A tyrosine on a loop of the target, a DUF427 domain-containing protein, met two different helices of an 89-residue minibinder. Every effect reported here rests on a computed assessment of a predicted interface, so neither structures nor outcomes were measured.

Target: MARITIRKAEGTWTVRAGGAVLAESRNALELTEGDYPFVIYFPRADIAMAFLDETEQFSHCPYKGDARYFSIITKSQTLENAAWSYESPKPDVAEIKDHIAFYATESVTVERV

Starting binder: QEFTEEEVAEIFSPDMMAPVNFGALEVEQLSPEEVEAAKERLVAIIREAGLPDLADQFEQIYRALSPTQQQQFVAFHKQRVEEALERRQ

Here is the predicted structure of the unmutated complex.
């Protein structure tokens, strides 16, 4: 079983989709499982939620709980199920409650500024 | 089935399908033909474990990546599957 660690992500992080800035936060969280690359979780308060529509998709992780998914809606396109949140995270990862993470693809940039 | 639902859900969690610095991974180099074949096998593993929505999401993410990222994505997951099989021994 991979060890999960959560810590404050250093610096300011942003999410962009095309020309839109979806999130900017100095309070993001870095989640790491074992030796695998980290994921950045953004507090909902720092996200432009008008760009996100919650979908009916979910998934289950035995160690984190049930993930709910969001599509990103821009003027030109919909990026389906491109973000997720663990809304009732298991105790060991309780810190990610009320945070959203994003898939970094050709259309979605997650980066430190 | 090669893997249980729980095993597949852990291997292919959303956190494992889109890490921020995915391109920094040291992974096997695969030809474009090998990438496509391995992607098909990975999708089949997920679907046969009983998680068709997760299988569709894996393919959707794959199609949203550049060719270089596709090779890294597939090689990474191929390695995780191989590691999971090795742990059974």
């Amino acid at each position: 079983m991979a060890r999960i660690t959560i810590r404050k992500a250093e610096g300011t992080w942003t999410v962009r989709a095309g020309g839109a800035v979806l999130a900017e936060s100095r309070n993001a969280l870095e989640l790491t499982e074992g030796d695998y690359p980290f994921v950045i979780y953004f507090p909902r308060a720092d996200i432009a939620m008008a760009f996100l529509d919650e979908t009916e998709q979910f998934s289950h992780c035995p160690y984190k709980g049930d993930a709910r998914y969001f599509s990103i809606i821009t003027k030109s396109q919909t990026l389906e199920n491109a973000a997720w949140s663990y809304e009732s995270p298991k105790p060991d990862v309780a810190e990610i409650k009320d945070h959203i993470a994003f898939y970094a693809t050709e259309s979605v940039t997650v980066e430190r500024v | 089935q090669e893997f249980t639902e729980e095993e597949v859900a852990e291997i292919f969690s959303p956190d494992m399908m889109a890490p921020v610095n995915f391109g920094a991974l040291e992974v096997e180099q695969l030809s474009p033909e090998e990438v496509e074949a391995a992607k098909e096998r990975l999708v089949a593993i997920i679907r046969e474990a009983g998680l068709p929505d997760l299988a569709d999401q894996f393919e959707q993410i794959y199609r949203a990546l550049s060719p270089t990222q596709q090779q890294q994505f597939v090689a990474f997951h191929k390695q995780r599957v191989e590691e999971a099989l090795e742990r059974r021994q």

That tyrosine was Y103. Each round made substitutions in the working design, meaning the best binder so far, beginning with the starting sequence.

## Round 1: P14I+P19M

Binder P14 rested against target Y69, W84 and Y103, and P19 against target P37. The affinity of P14I+P19M was estimated to be lower than the working design's. Both new side chains kept those partners, and M19 added target Y36, so the contacts did not explain the loss.

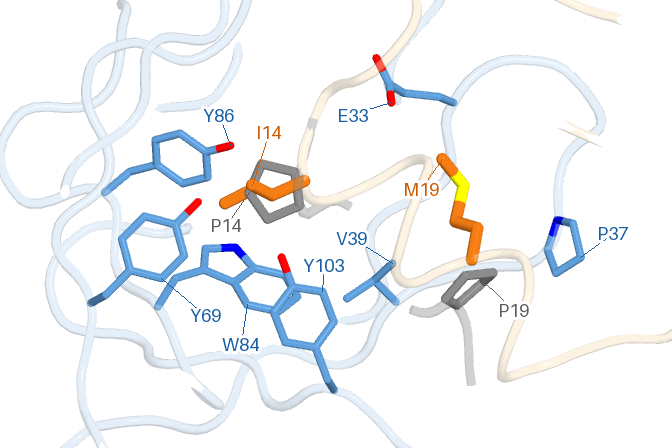
P14I+P19M, with old side chains gray, new ones orange, and target residues including P37, Y69 and W84 blue. Dashes in these pictures mark polar contacts in a single prediction; a bond that most other predictions lack is treated as absent in the text.

## Round 2: I61W+F76W

I61W+F76W enlarged residues that touched target Y103 and Y36, respectively. The predicted effect on binding was strongly unfavorable. The binder could not be placed reliably, so crowding by the tryptophans was only a guess at the cause.

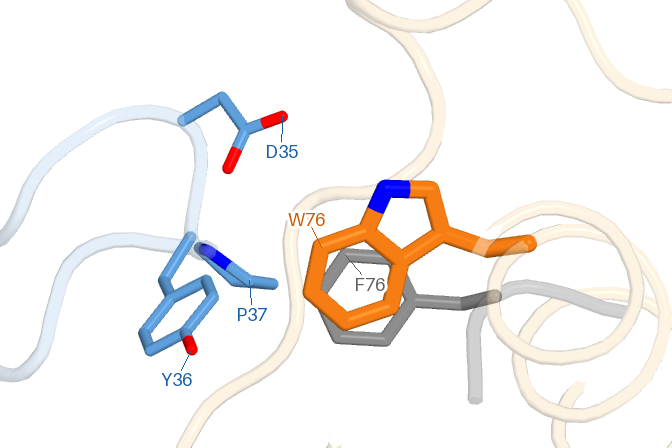
F76W beside target D35, Y36 and P37.

## Round 3: P14I+L65S

P14I+L65S replaced the proline facing target Y69, W84 and Y103, and a loop leucine lying on target T105. This binder was predicted to underperform the working design. Its position on the target was too uncertain to interpret.

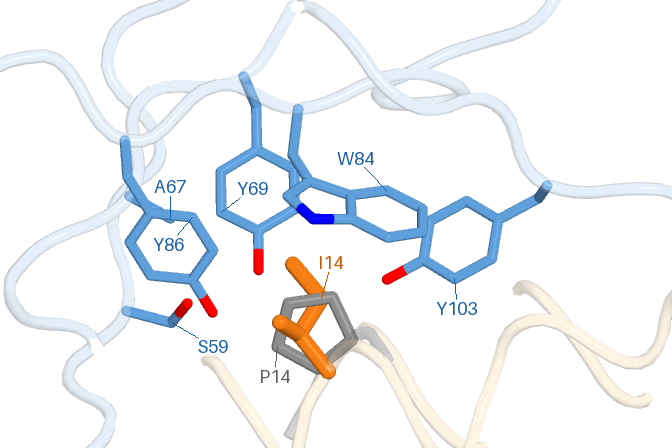
P14I near target Y69, W84 and Y103.

## Round 4: N21S+Q60R

Binder N21 grazed target P37, while Q60 hydrogen-bonded to the backbone of target E80. Modelling indicated that N21S+Q60R greatly strengthened the interface, and it became the working design.

R60 formed a salt bridge with E80, whereas S21 had no consistent partner. Pairing opposite charges was a plausible source of the gain, though neither substitution was tested alone. Elsewhere, binder E10 gained a hydrogen bond to target Y63.

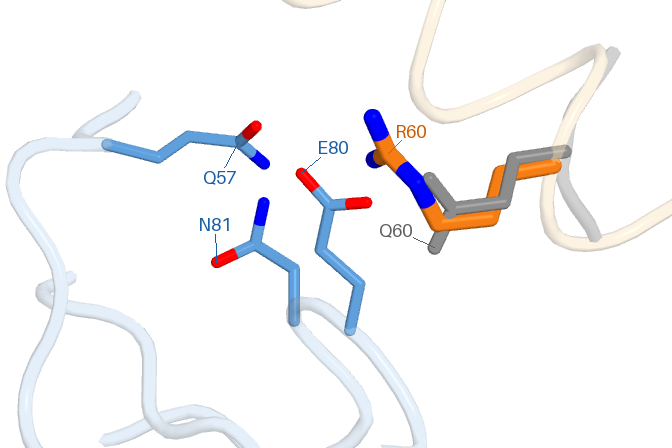
Q60R with target Q57, E80 and N81.

## Round 5: P19Q+D53F

Binder P19 now only brushed target A104, as D53 did target Q57. For P19Q+D53F, binding was expected to be stronger than the working design's, and both substitutions were carried forward.

F53 spread across target Q57, F58, Y69 and N81, a partly aromatic surface that probably suited its flat ring. Q19 hydrogen-bonded to the backbone of target P37, which proline cannot do. Either could have helped.

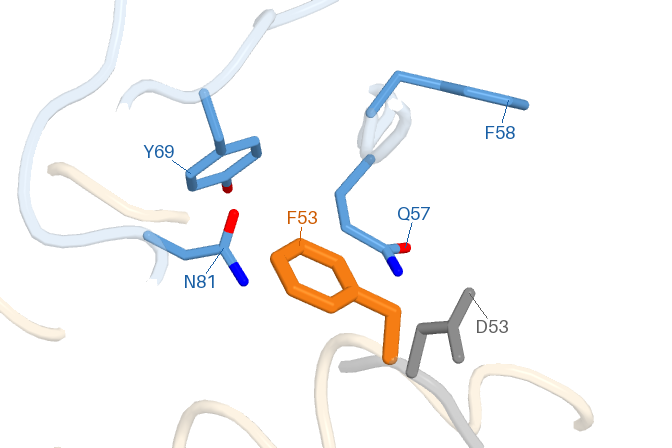
D53F with target Q57, F58, Y69 and N81.

## Round 6: F53V+R60I

F53V+R60I replaced that ring and the arginine paired with target E80. In the prediction, this rendered the binder far less potent at binding. V53 reached only target Q57, and I60 hardly met E80, suggesting a combined cost in packing and charge pairing.

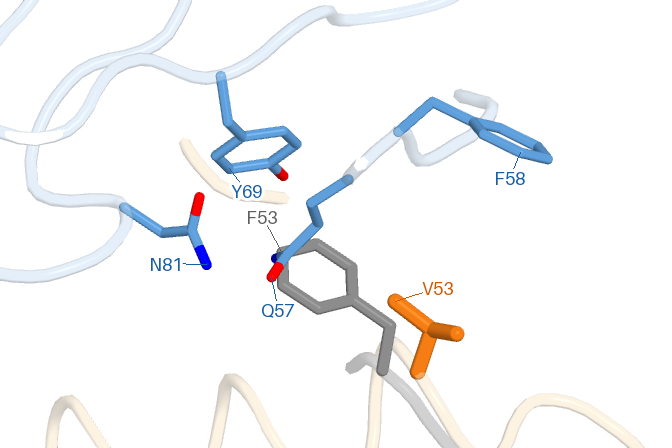
F53V near target Q57, F58, Y69 and N81.

## Round 7: E6N+A18I

Binder E6 lay against target P62, and A18 against target W84 and Y103. Estimated affinity for E6N+A18I fell below the working design's. N6 retained P62, but I18 left the aromatic pair for target P37, perhaps because a branched side chain did not fit where alanine had.

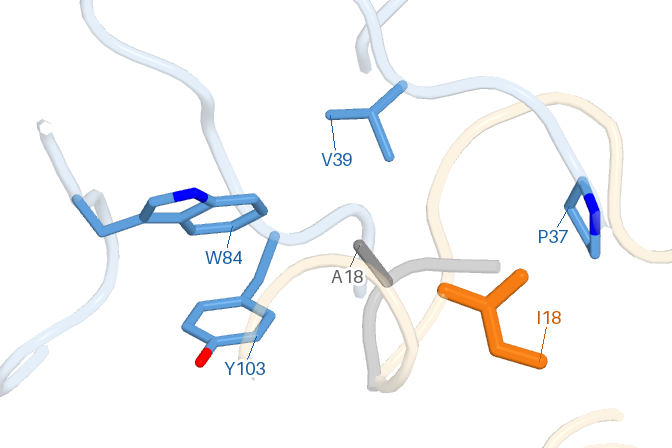
A18I among target P37, V39, W84 and Y103.

## Round 8: P14I+L25G

P14I+L25G altered the proline on target Y69 and W84 and the loop leucine on target P37. The computed effect on binding was very unfavorable. I14 kept its partners and added target Y103, but G25 made no lasting contact. Glycine may have both removed packing and loosened the loop.

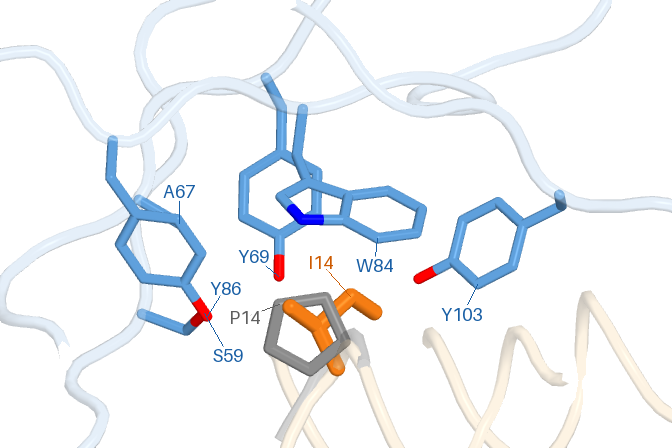
P14I facing target Y69, W84, Y86 and Y103.

## Round 9: A9N+G23L

Binder A9 skimmed target H60 and P62, and G23 skimmed target P37. The binder bearing A9N+G23L was predicted to perform like the working design, which stayed in place. N9 settled against H60, L23 remained marginal, and binder F22 lost target V110, so small changes may have cancelled.

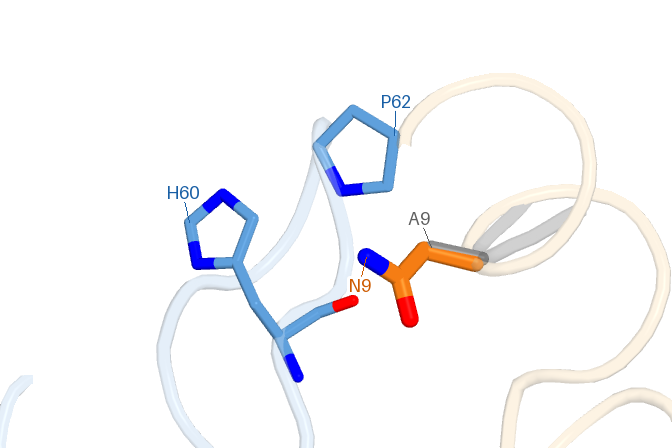
A9N beside target H60 and P62.

## Round 10: L25V+F53I

L25V+F53I shrank the side chains covering target P37 and the patch around target F58. The modelled interface weakened. V25 still touched P37, but I53 held only target Q57, suggesting that hydrophobicity could not replace the ring's reach.

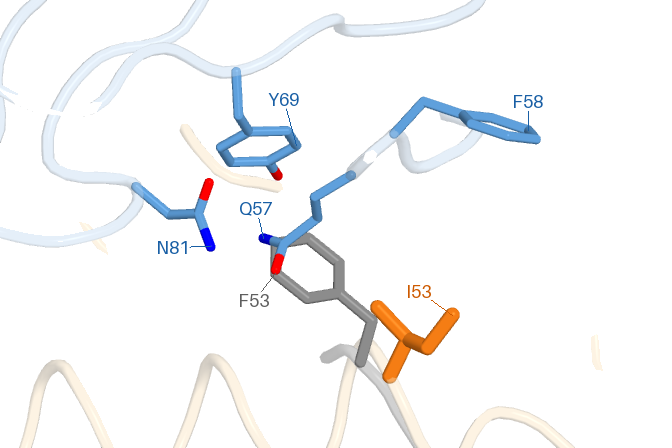
F53I with target Q57, F58, Y69 and N81.

## Round 11: P14F+F76M

Binder P14 sat on target Y69 and W84, and F76 on target Y36. With P14F+F76M, expected binding was much weaker than the working design's.

M76 kept Y36, but F14 traded its packing for a backbone hydrogen bond to target Y103. Binder Q19 and S21 also lost their hydrogen bonds to the target backbone, as though the second helix had shifted.

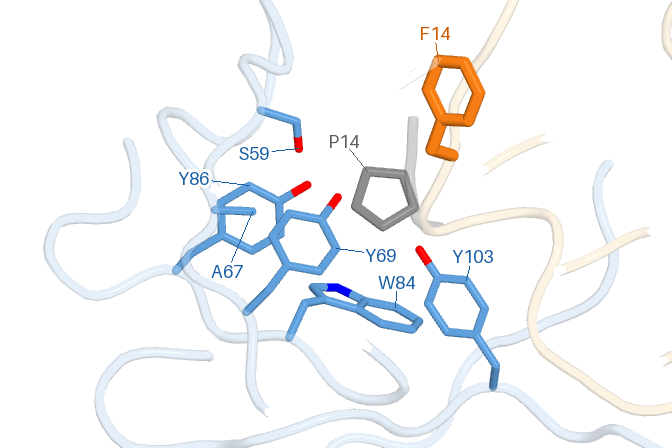
P14F near target Y69, W84 and Y103.

## Round 12: F53K+A64D

F53K+A64D put charges in place of the ring on the target's F58 patch and an alanine that touched target T105 and bonded backbone to backbone with target E106. The pair was predicted to make the binder less potent at binding.

D64 added hydrogen bonds to target T105 and S107, while K53 scarcely reached target Q57. The extra bonds apparently could not offset the lost packing.

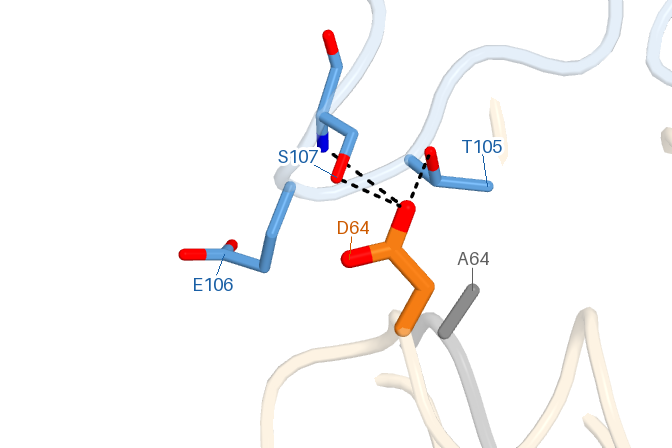
A64D alongside target T105, E106 and S107.

## Round 13: F53D+R60Q

F53D+R60Q restored the starting residues at the positions facing target F58 and E80. Affinity was estimated to be far below the working design's. D53 only grazed target Q57, and Q60 again bonded to the E80 backbone. That bond seemed poor compensation for giving up both ring and salt bridge.

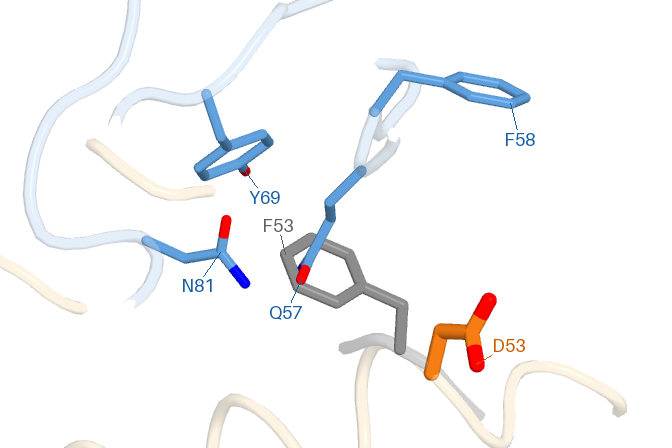
F53D beside target Q57, F58, Y69 and N81.

## Round 14: P14V+Q57L

Binder P14 contacted target Y69 and W84, while binder Q57 hydrogen-bonded to the backbone of target N81. P14V+Q57L had an unfavorable predicted effect on binding.

V14 added target Y86 and Y103, and L57 lay against Y69 and Y103. The lost hydrogen bond, or proline's rigidity, may have mattered more than this new packing.

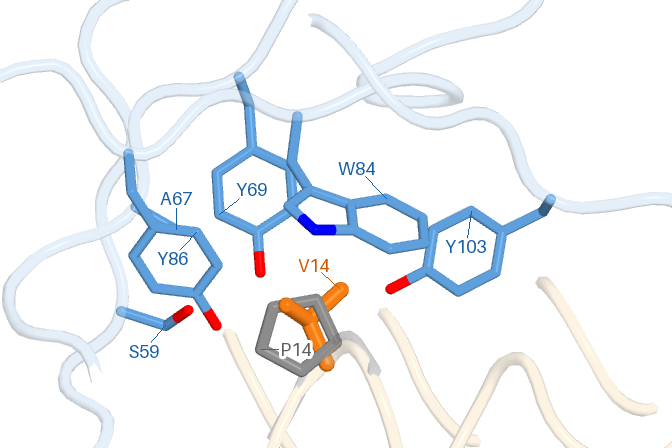
P14V among target Y69, W84, Y86 and Y103.

## Round 15: D15F+F22Y

Binder D15 hydrogen-bonded to target Y41 and Y86 and formed a salt bridge with target K64, but sat near the like-charged target E33. Binder F22 covered target F38, I40 and V110. In the model, D15F+F22Y performed about as well as the working design, and it was not kept.

F15 lay against target L31, T32, E33, Y36 and V39, and Y22 added V39. New packing and relief from repulsion may have balanced the lost polar bonds.

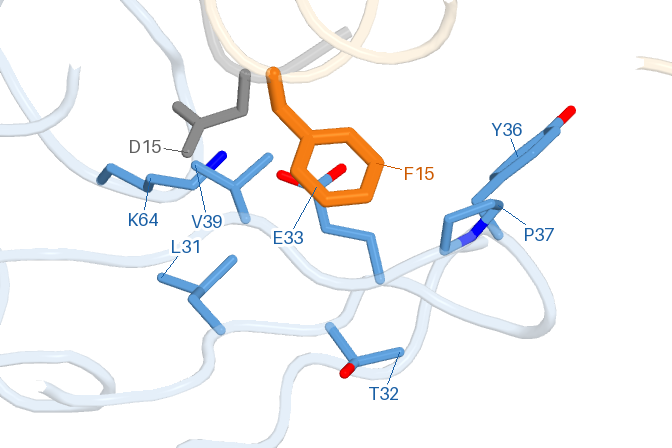
D15F with target L31, E33, Y36, V39 and K64.

## Round 16: A9E+S21N

Binder A9 lightly touched target H60 and P62, and S21 hydrogen-bonded to the backbone of target A104. A9E+S21N strengthened the predicted interface and was kept.

E9 rested against H60 and P62, while N21 bonded to the backbones of both target F102 and A104. Longer reach may have helped at either position. The same asparagine had merely grazed target P37 in the starting binder, so its role appeared to depend on its surroundings.

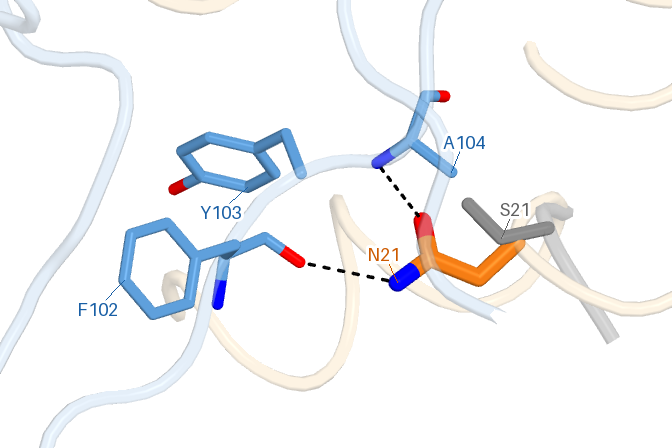
S21N next to target F102, Y103 and A104.

## What this target wants

The best design carried A9E+P19Q+D53F+Q60R, with position 21 back at asparagine, and was predicted to bind far better than the start, through a confidently modelled interface.

Final binder: QEFTEEEVEEIFSPDMMAQVNFGALEVEQLSPEEVEAAKERLVAIIREAGLPFLADQFERIYRALSPTQQQQFVAFHKQRVEEALERRQ

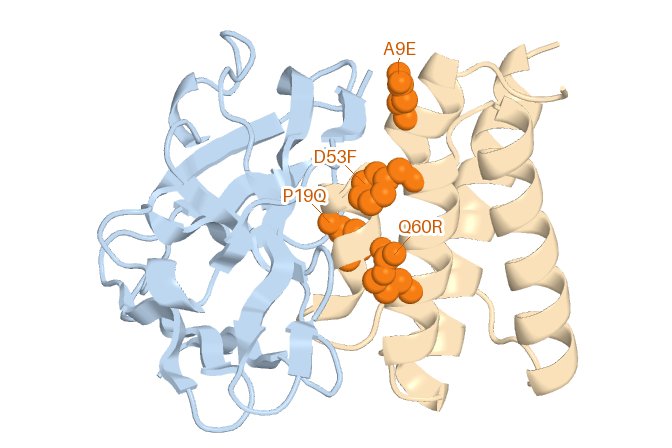
The final complex, with the target pale blue, the binder pale orange, and side chains that differ from the start as orange spheres.

The predictions favor an aromatic ring at binder position 53 against target F58 and Y69, and a positive charge at 60 opposite target E80. They also favor amides at 19 and 21 that bond to the target backbone, and a side chain at 9 that reaches target H60 and P62. Substitutions always came in pairs, so each preference is an inference.

Around the target's aromatic residues, the predictions favor keeping binder P14 and a small A18 on W84, I61 on Y103, and F76 on Y36. Binder position 15 appears to accept either polar bonding or aromatic packing. They argue against replacing the proline at 14, removing the ring at 53, stripping the side chain from 25, or putting tryptophans at both 61 and 76.